Client: The site on TusB from Photobacterium mixes acidic side chains and exposed backbone with a hydrophobic patch. How can a nanobody satisfy the polar groups while covering the greasy ones?

Target: MLHMIFSSPFQNRALQQCMAQLLPGDEILLLQDGVVAATAPGQLESVLTQGVAVYALDTDLLARGLAGRVVSEVEVIDHNRFVELTVCHPNCMKWA

Starting nanobody: QVQLQESGGGLVQAGGSLRLSCAASERLSSSYRVGWFRQAPGREREFLAQISWFNGKAYYAESVKDRTTISRDNAKNTVYLEMNNLNADDTGIYFCAAYRGPDRVGEEYYDYWGQGTQVTVSS

The two are predicted to dock like this:
């Protein structure tokens, strides 16, 4: 399943709740204010240490001035790669 | 599918410099990392440098970081490797390679490889 996170981990618990429900093969996609988590390694530590893939949308990072602060373990993606991820996963879950 | 073509190899005098180019067959997205490797005769392939297509952040092998620069030109879809103060140990085949993903160490993460360009350093 692809979990799409739309809100900052500093605004609500959406990311934390998502991480508690991950199953093998699930992936995380950070969008909109959710990309703030890509600059906060403590927020992602448990899932990154488990080898869970974490993605962040490039345009959302750029709009927030975060391009230089993305942690090395997060894959920055463009819109085409985002579409590919939604095709690769039959189900998507939105967290806001 | 990304194809990579190195150029700029050849014979160089010791103490001189090299500038290699790597042209990608298509426009690279933000997900790409592009790296340079080299292989001296009878040795394992060695990482030299990597650049992020998203923000241009660069990583260098410790052994060469003081004399090496990786750069990119988005408009030309090209990555460059410059290395100064060459010596005989810099002789080998230089490879351009690319993958999509986060920053990773190791050639096993690179999916696309150029054919390589020979650099020979003479005294």
């Amino acid at each position: 399943m692809l979990h799409m996170i739309f809100s900052s981990p500093f605004q609500n618990r959406a990311l934390q709740q998502c991480m508690a429900q991950l199953l093998p093969g699930d992936e995380i996609l950070l969008l909109q204010d959710g990309v703030v988590a890509a600059t906060a390694p403590g927020q992602l530590e448990s899932v990154l240490t488990q080898g869970v893939a974490v993605y962040a949308l490039d345009t959302d990072l750029l709009a927030r001035g975060l391009a230089g602060r993305v942690v090395s373990e997060v894959e920055v993606i463009d819109h085409n790669r985002f579409v590919e991820l939604t095709v690769c996963h039959p189900n998507c879950m939105k967290w806001a | 599918q990304v194809q990579l073509q190195e150029s700029g190899g050849g014979l160089v005098q010791a103490g001189g410099s090299l500038r290699l180019s790597c042209a990608a067959s298509e426009r690279l997205s933000s997900s790409y990392r592009v790296g340079w490797f080299r292989q001296a005769p009878g040795r394992e392939r060695e990482f030299l440098a990597q650049i992020s297509w998203f923000n241009g952040k660069a990583y260098y092998a410790e052994s060469v970081k003081d004399r090496t620069t990786i750069s990119r030109d988005n408009a030309k879809n090209t990555v460059y490797l410059e290395m100064n103060n060459l010596n005989a140990d810099d002789t080998g085949i230089y490879f351009c390679a690319a993958y999509r993903g986060p920053d990773r160490v190791g050639e096993e993460y690179y999916d696309y490889w150029g054919q390589g360009t020979q650099v020979t350093v003479s005294s």

Consultant: All structures and binding outcomes here are computed, not measured. Numbering is sequential along each chain, without an antibody scheme. Initially, the binder's CDR1 hydrogen-bonds to target Asp58 and Val76, CDR2 covers the patch around target Leu61, and CDR3 reaches target Ser72, Glu73, Glu75 and Glu84.

Client: After the binder mutation p.Lys57Arg, does binding go down?

Consultant: No, it is predicted to rise. In CDR2, lysine has no steady contact, whereas arginine hydrogen-bonds to the backbone of target Gly68 and Val70, probably because its guanidinium can bridge carbonyls. This mutant becomes the parent sequence.

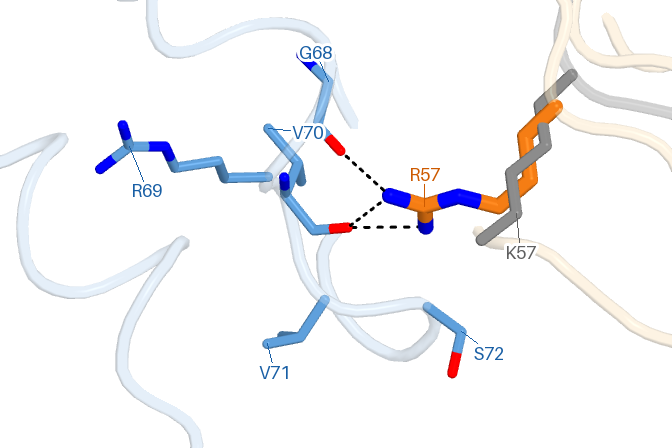
p.Lys57Arg beside target Gly68 and Val70, with the old side chain gray, the new orange and target residues blue. Here and below, any dashes link polar atoms that lie close in one sampled model; the text follows the consensus of the predictions, so the two can differ.

Client: Is p.Ser30Thr + p.Asp103Arg an improvement or a regression?

Consultant: A large predicted improvement. In CDR1, Thr30 keeps serine's hydrogen bond to target Asp58 and adds contact with Val76. In CDR3, Arg103 keeps the backbone pairing with target Ser72, adds another hydrogen bond to it, and plausibly suits the acidic surroundings better. Binder Phe54 gains target Val70, while binder Arg57 loses it and binder Pro102 leaves target Glu75. Neither mutation can take sole credit, and both join the parent sequence.

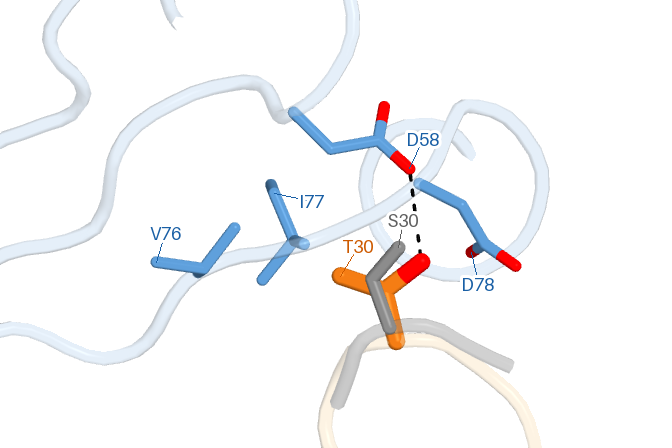
p.Ser30Thr beside target Asp58 and Val76.

Client: Does p.Pro102Tyr + p.Arg103Leu improve or worsen binding?

Consultant: It worsens predicted binding greatly. Tyrosine extends proline's contact with target Glu73 to Val74 and Glu75, but leucine keeps only the backbone bond and packing at target Ser72. Binder Ser31 also loses a hydrogen bond that it makes to target Glu75 in the parent sequence.

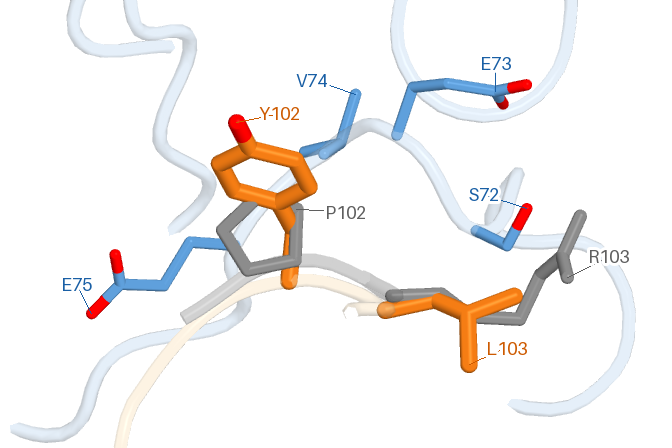
p.Pro102Tyr + p.Arg103Leu beside target Ser72 through Glu75.

Client: With p.Pro102Tyr alone, does binding drop?

Consultant: Yes, sharply, in the prediction. Tyrosine still touches target Glu73, but binder Ser31 loses target Glu75 and binder Phe54 loses target Val70. Proline's rigid ring may shape CDR3 so that the other loops sit well.

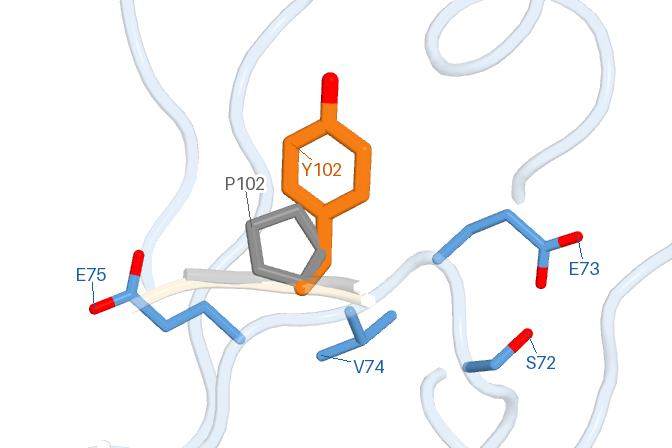
p.Pro102Tyr beside target Glu73.

Client: Is p.Asn55Lys + p.Arg100Leu a step forward or back?

Consultant: A long step back, as modelled, with no reliable placement on the target. In the parent sequence, Asn55 in CDR2 bonds to the backbone of target Ala67, and Arg100 in CDR3 forms a salt bridge with target Glu84, despite target Arg81 nearby. Leucine cannot pair charges, but either mutation could be responsible.

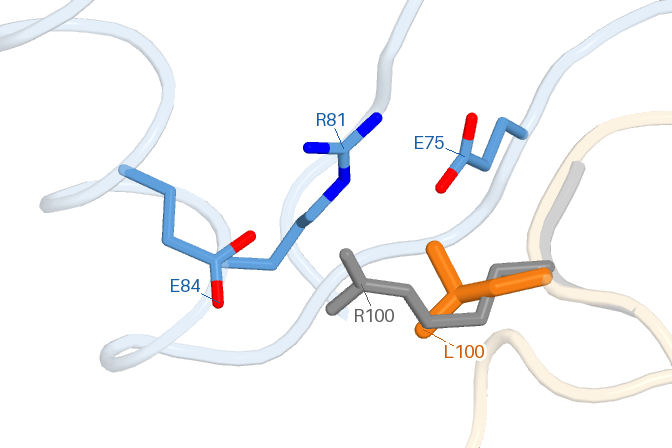
p.Arg100Leu laid onto the parent sequence's pose, near target Arg81 and Glu84.

Client: Does p.Phe54Ser help or hurt?

Consultant: It is predicted to hurt badly, leaving the binding mode uncertain. The binder's phenylalanine lies against target Asp58, Leu61, Leu62, Ala67, Val70 and Val76. Small, polar serine presumably leaves this mostly hydrophobic patch uncovered.

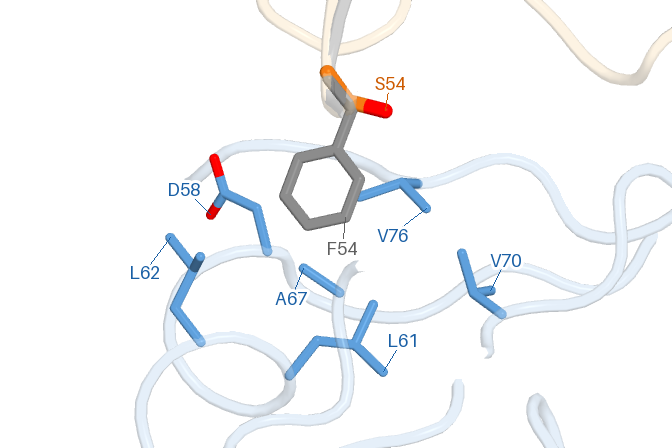
p.Phe54Ser laid onto the parent sequence's pose, near target Leu61, Leu62 and Val76.

Client: After p.Phe54Ile, does binding fall?

Consultant: Yes, the predicted fall is steep, and the model cannot settle on a complex. Isoleucine is hydrophobic too, so the patch seems to need the ring's size or flat shape.

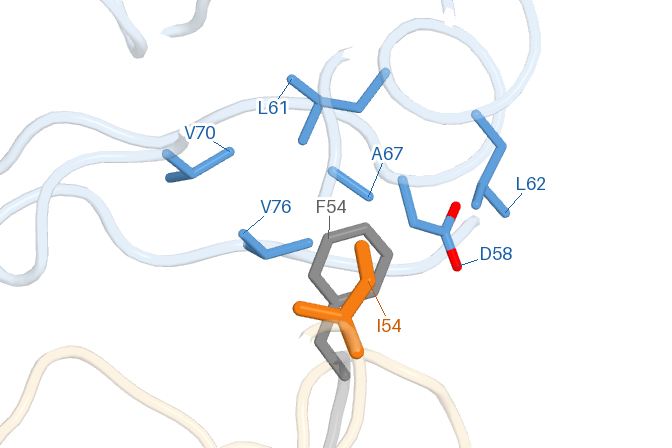
p.Phe54Ile near target Leu61, Leu62 and Val76.

Client: Is p.Ser29Tyr + p.Arg100Asn an improvement or a regression?

Consultant: A large computed regression, without a dependable pose. Ser29 in CDR1 only grazes target Asp78, where tyrosine might crowd, and neutral asparagine cannot replace the salt bridge to target Glu84. Their effects cannot be separated.

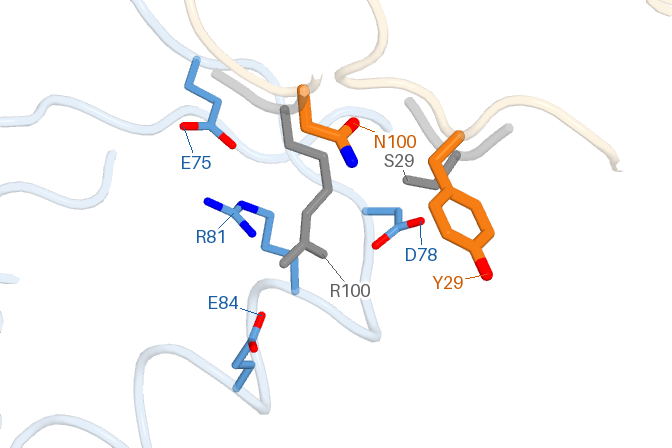
p.Ser29Tyr + p.Arg100Asn near target Asp78, Arg81 and Glu84.

Client: Does p.Arg33Gly improve or worsen binding?

Consultant: It worsens it considerably, by prediction. Arg33 in CDR1 just brushes target Ser72, glycine makes no steady contact, and binder Phe54 loses target Val70. These small shifts hardly explain the result; arginine may support the loops or complement the site's charge.

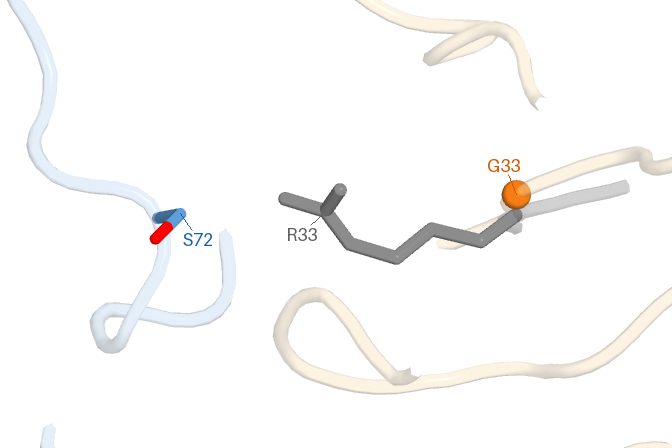
p.Arg33Gly near target Ser72.

Client: With p.Thr30Ser + p.Pro102Gly, does binding go down?

Consultant: Yes, far down in the model. Serine keeps target Asp58 but gives up Val76. Glycine trades contact with target Glu73 for backbone hydrogen bonds to Glu75 and Arg81, and binder Phe54 loses target Val70. Lost packing and a floppier loop may outweigh the new bonds.

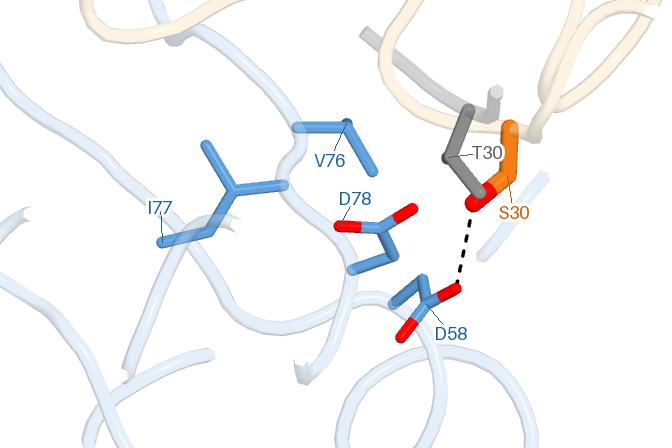
p.Thr30Ser beside target Asp58 and Val76.

Client: Is p.Ser29Thr a gain or a loss?

Consultant: Neither; it is predicted to perform on par. Threonine, like serine, only skims target Asp78, although binder Thr30 now touches target Ile77. This edge position apparently tolerates an extra methyl. The parent sequence stays unchanged.

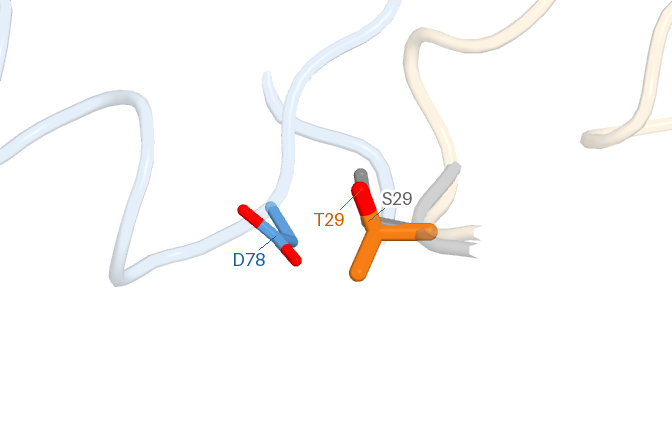
p.Ser29Thr near target Asp78.

Client: Does p.Ser31Arg + p.Pro102Thr strengthen or weaken binding?

Consultant: It weakens predicted binding severely, and no trustworthy pose emerges. Ser31 in CDR1 bonds to target Glu75 and the Val76 backbone, where arginine may be too long. The binder also loses its proline, so the cause is ambiguous.

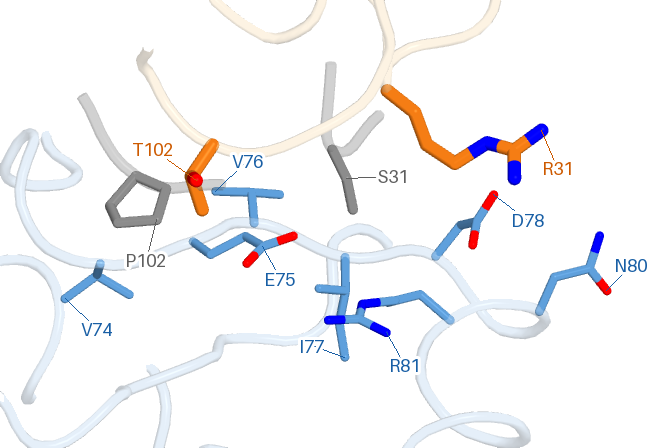
p.Ser31Arg + p.Pro102Thr near target Glu75 and Val76.

Client: After p.Pro102Arg + p.Arg103Leu, does binding decline?

Consultant: Yes, a large decline is predicted. Arg102 touches target Glu73 as proline does, without a salt bridge, and Leu103 lacks the extra hydrogen bond to target Ser72. Binder Ser31 and Phe54 again lose target Glu75 and Val70, respectively. Moving the charge along CDR3 does not appear to compensate.

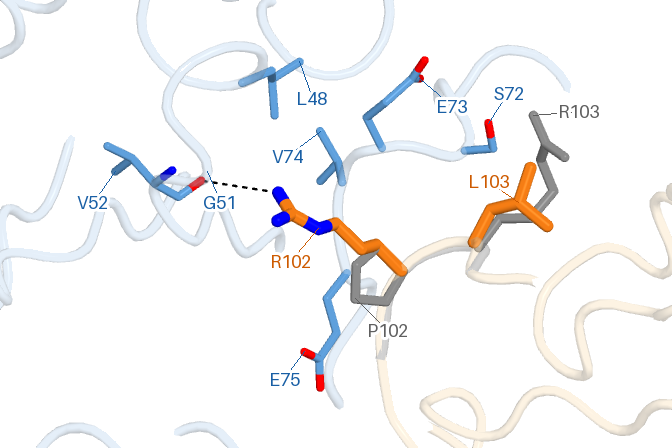
p.Pro102Arg + p.Arg103Leu beside target Ser72 and Glu73.

Client: Is p.Ser31Asn + p.Phe54Met an improvement or a regression?

Consultant: A major predicted regression, with the placement left uncertain. Asparagine may not reproduce serine's bonds to target Glu75 and Val76, and flexible methionine lacks the ring that covers the hydrophobic patch. Either could matter.

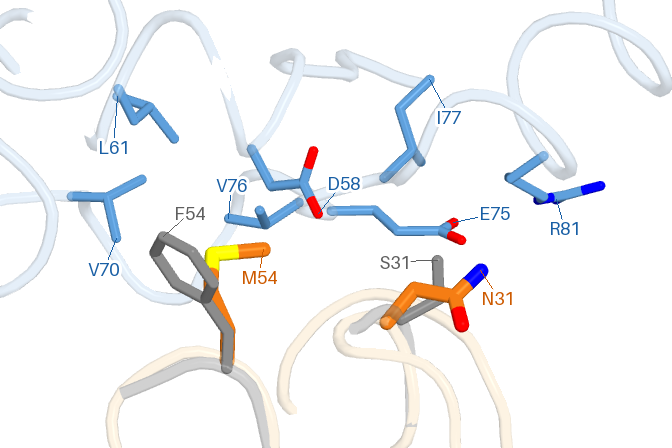
p.Ser31Asn + p.Phe54Met laid onto the parent sequence's pose, near target Leu61, Glu75 and Val76.

Client: Does p.Gly101Arg improve or worsen binding?

Consultant: It is expected to worsen it greatly, and the complex is poorly defined. Gly101 in CDR3 lightly touches target Glu75. Although arginine offers the opposite charge, the loop may need glycine's small size or backbone freedom.

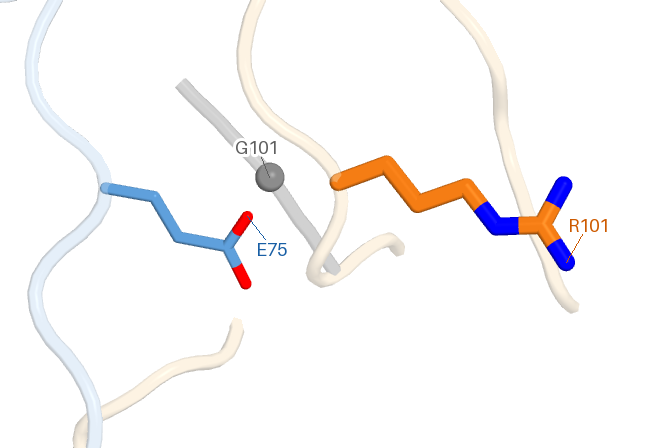
p.Gly101Arg near target Glu75.

Client: With p.Pro102Leu + p.Arg103His, does binding drop?

Consultant: Yes, predicted binding drops a long way. Leucine spreads from target Glu73 to Val74 and Glu75, but histidine has no lasting contact with target Ser72. Binder Ser29 gains a bond to target Asp78, while binder Ser31 loses its bonds to target Glu75 and Val76, suggesting a shifted fit.

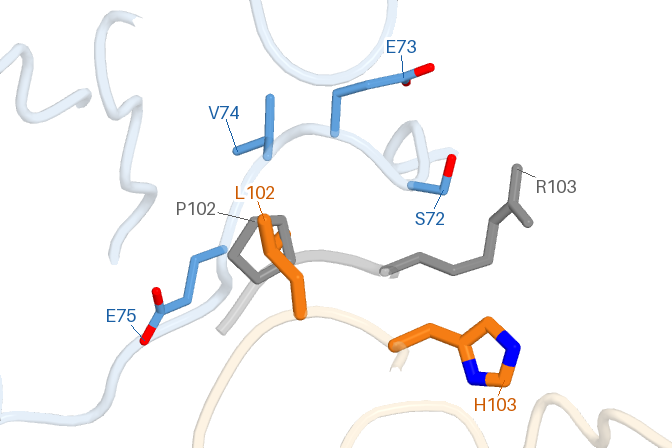
p.Pro102Leu + p.Arg103His near target Ser72 through Glu75.

Client: Is p.Thr30Ser + p.Gly101Asn better or worse?

Consultant: Much worse, as computed, with no convincing docked arrangement. Serine lacks the methyl that likely meets target Val76, and asparagine adds bulk near target Glu75. The other mutant reverting to Ser30 keeps a pose, which casts suspicion on Asn101 without isolating it.

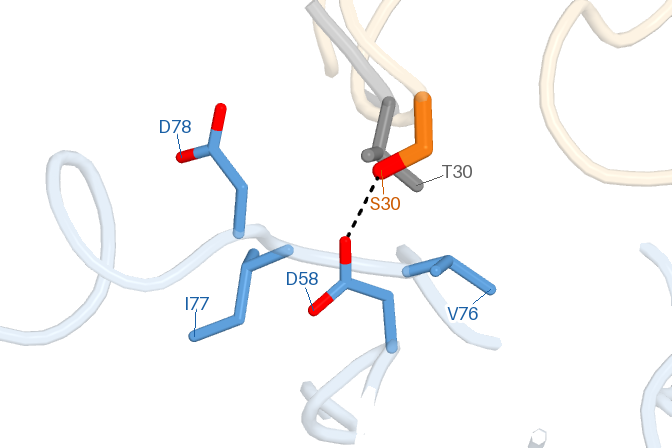
p.Thr30Ser near target Asp58 and Val76.

Client: Which sequence comes out best overall?

Consultant: The one carrying p.Ser30Thr + p.Lys57Arg + p.Asp103Arg. It is predicted to bind far better than the start, with a confidently modelled interface.

Final nanobody: QVQLQESGGGLVQAGGSLRLSCAASERLSTSYRVGWFRQAPGREREFLAQISWFNGRAYYAESVKDRTTISRDNAKNTVYLEMNNLNADDTGIYFCAAYRGPRRVGEEYYDYWGQGTQVTVSS

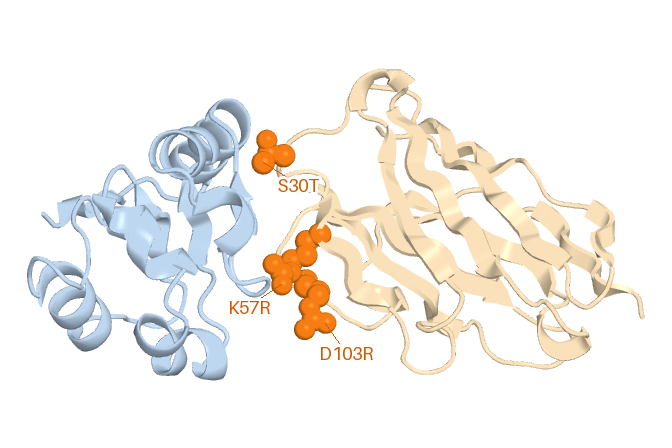
The whole final complex, with the target pale blue, the binder pale orange and side chains differing from the start as orange spheres.

Client: So what does this target want from a binder?

Consultant: The predictions favor an aromatic ring, Phe54, on the target's hydrophobic patch, and small hydroxyl side chains, Thr30 and Ser31, against target Asp58, Glu75 and Val76. In CDR3, they favor Gly101 and Pro102, probably for loop shape, between Arg100 at target Glu84 and Arg103 at target Ser72. Binder Asn55 supplies a bond to the target backbone, though neither it, Thr30, Ser31, Arg100 nor Arg103 is tested alone. Binder Arg33 and Arg57 are favored too, although neither is prominent in the final interface.

The predictions argue against replacing the ring with smaller or aliphatic side chains, enlarging Gly101 or giving up Pro102. They also discourage adding positive charge just because an acidic residue is near, or gaining contacts in one loop at the expense of another.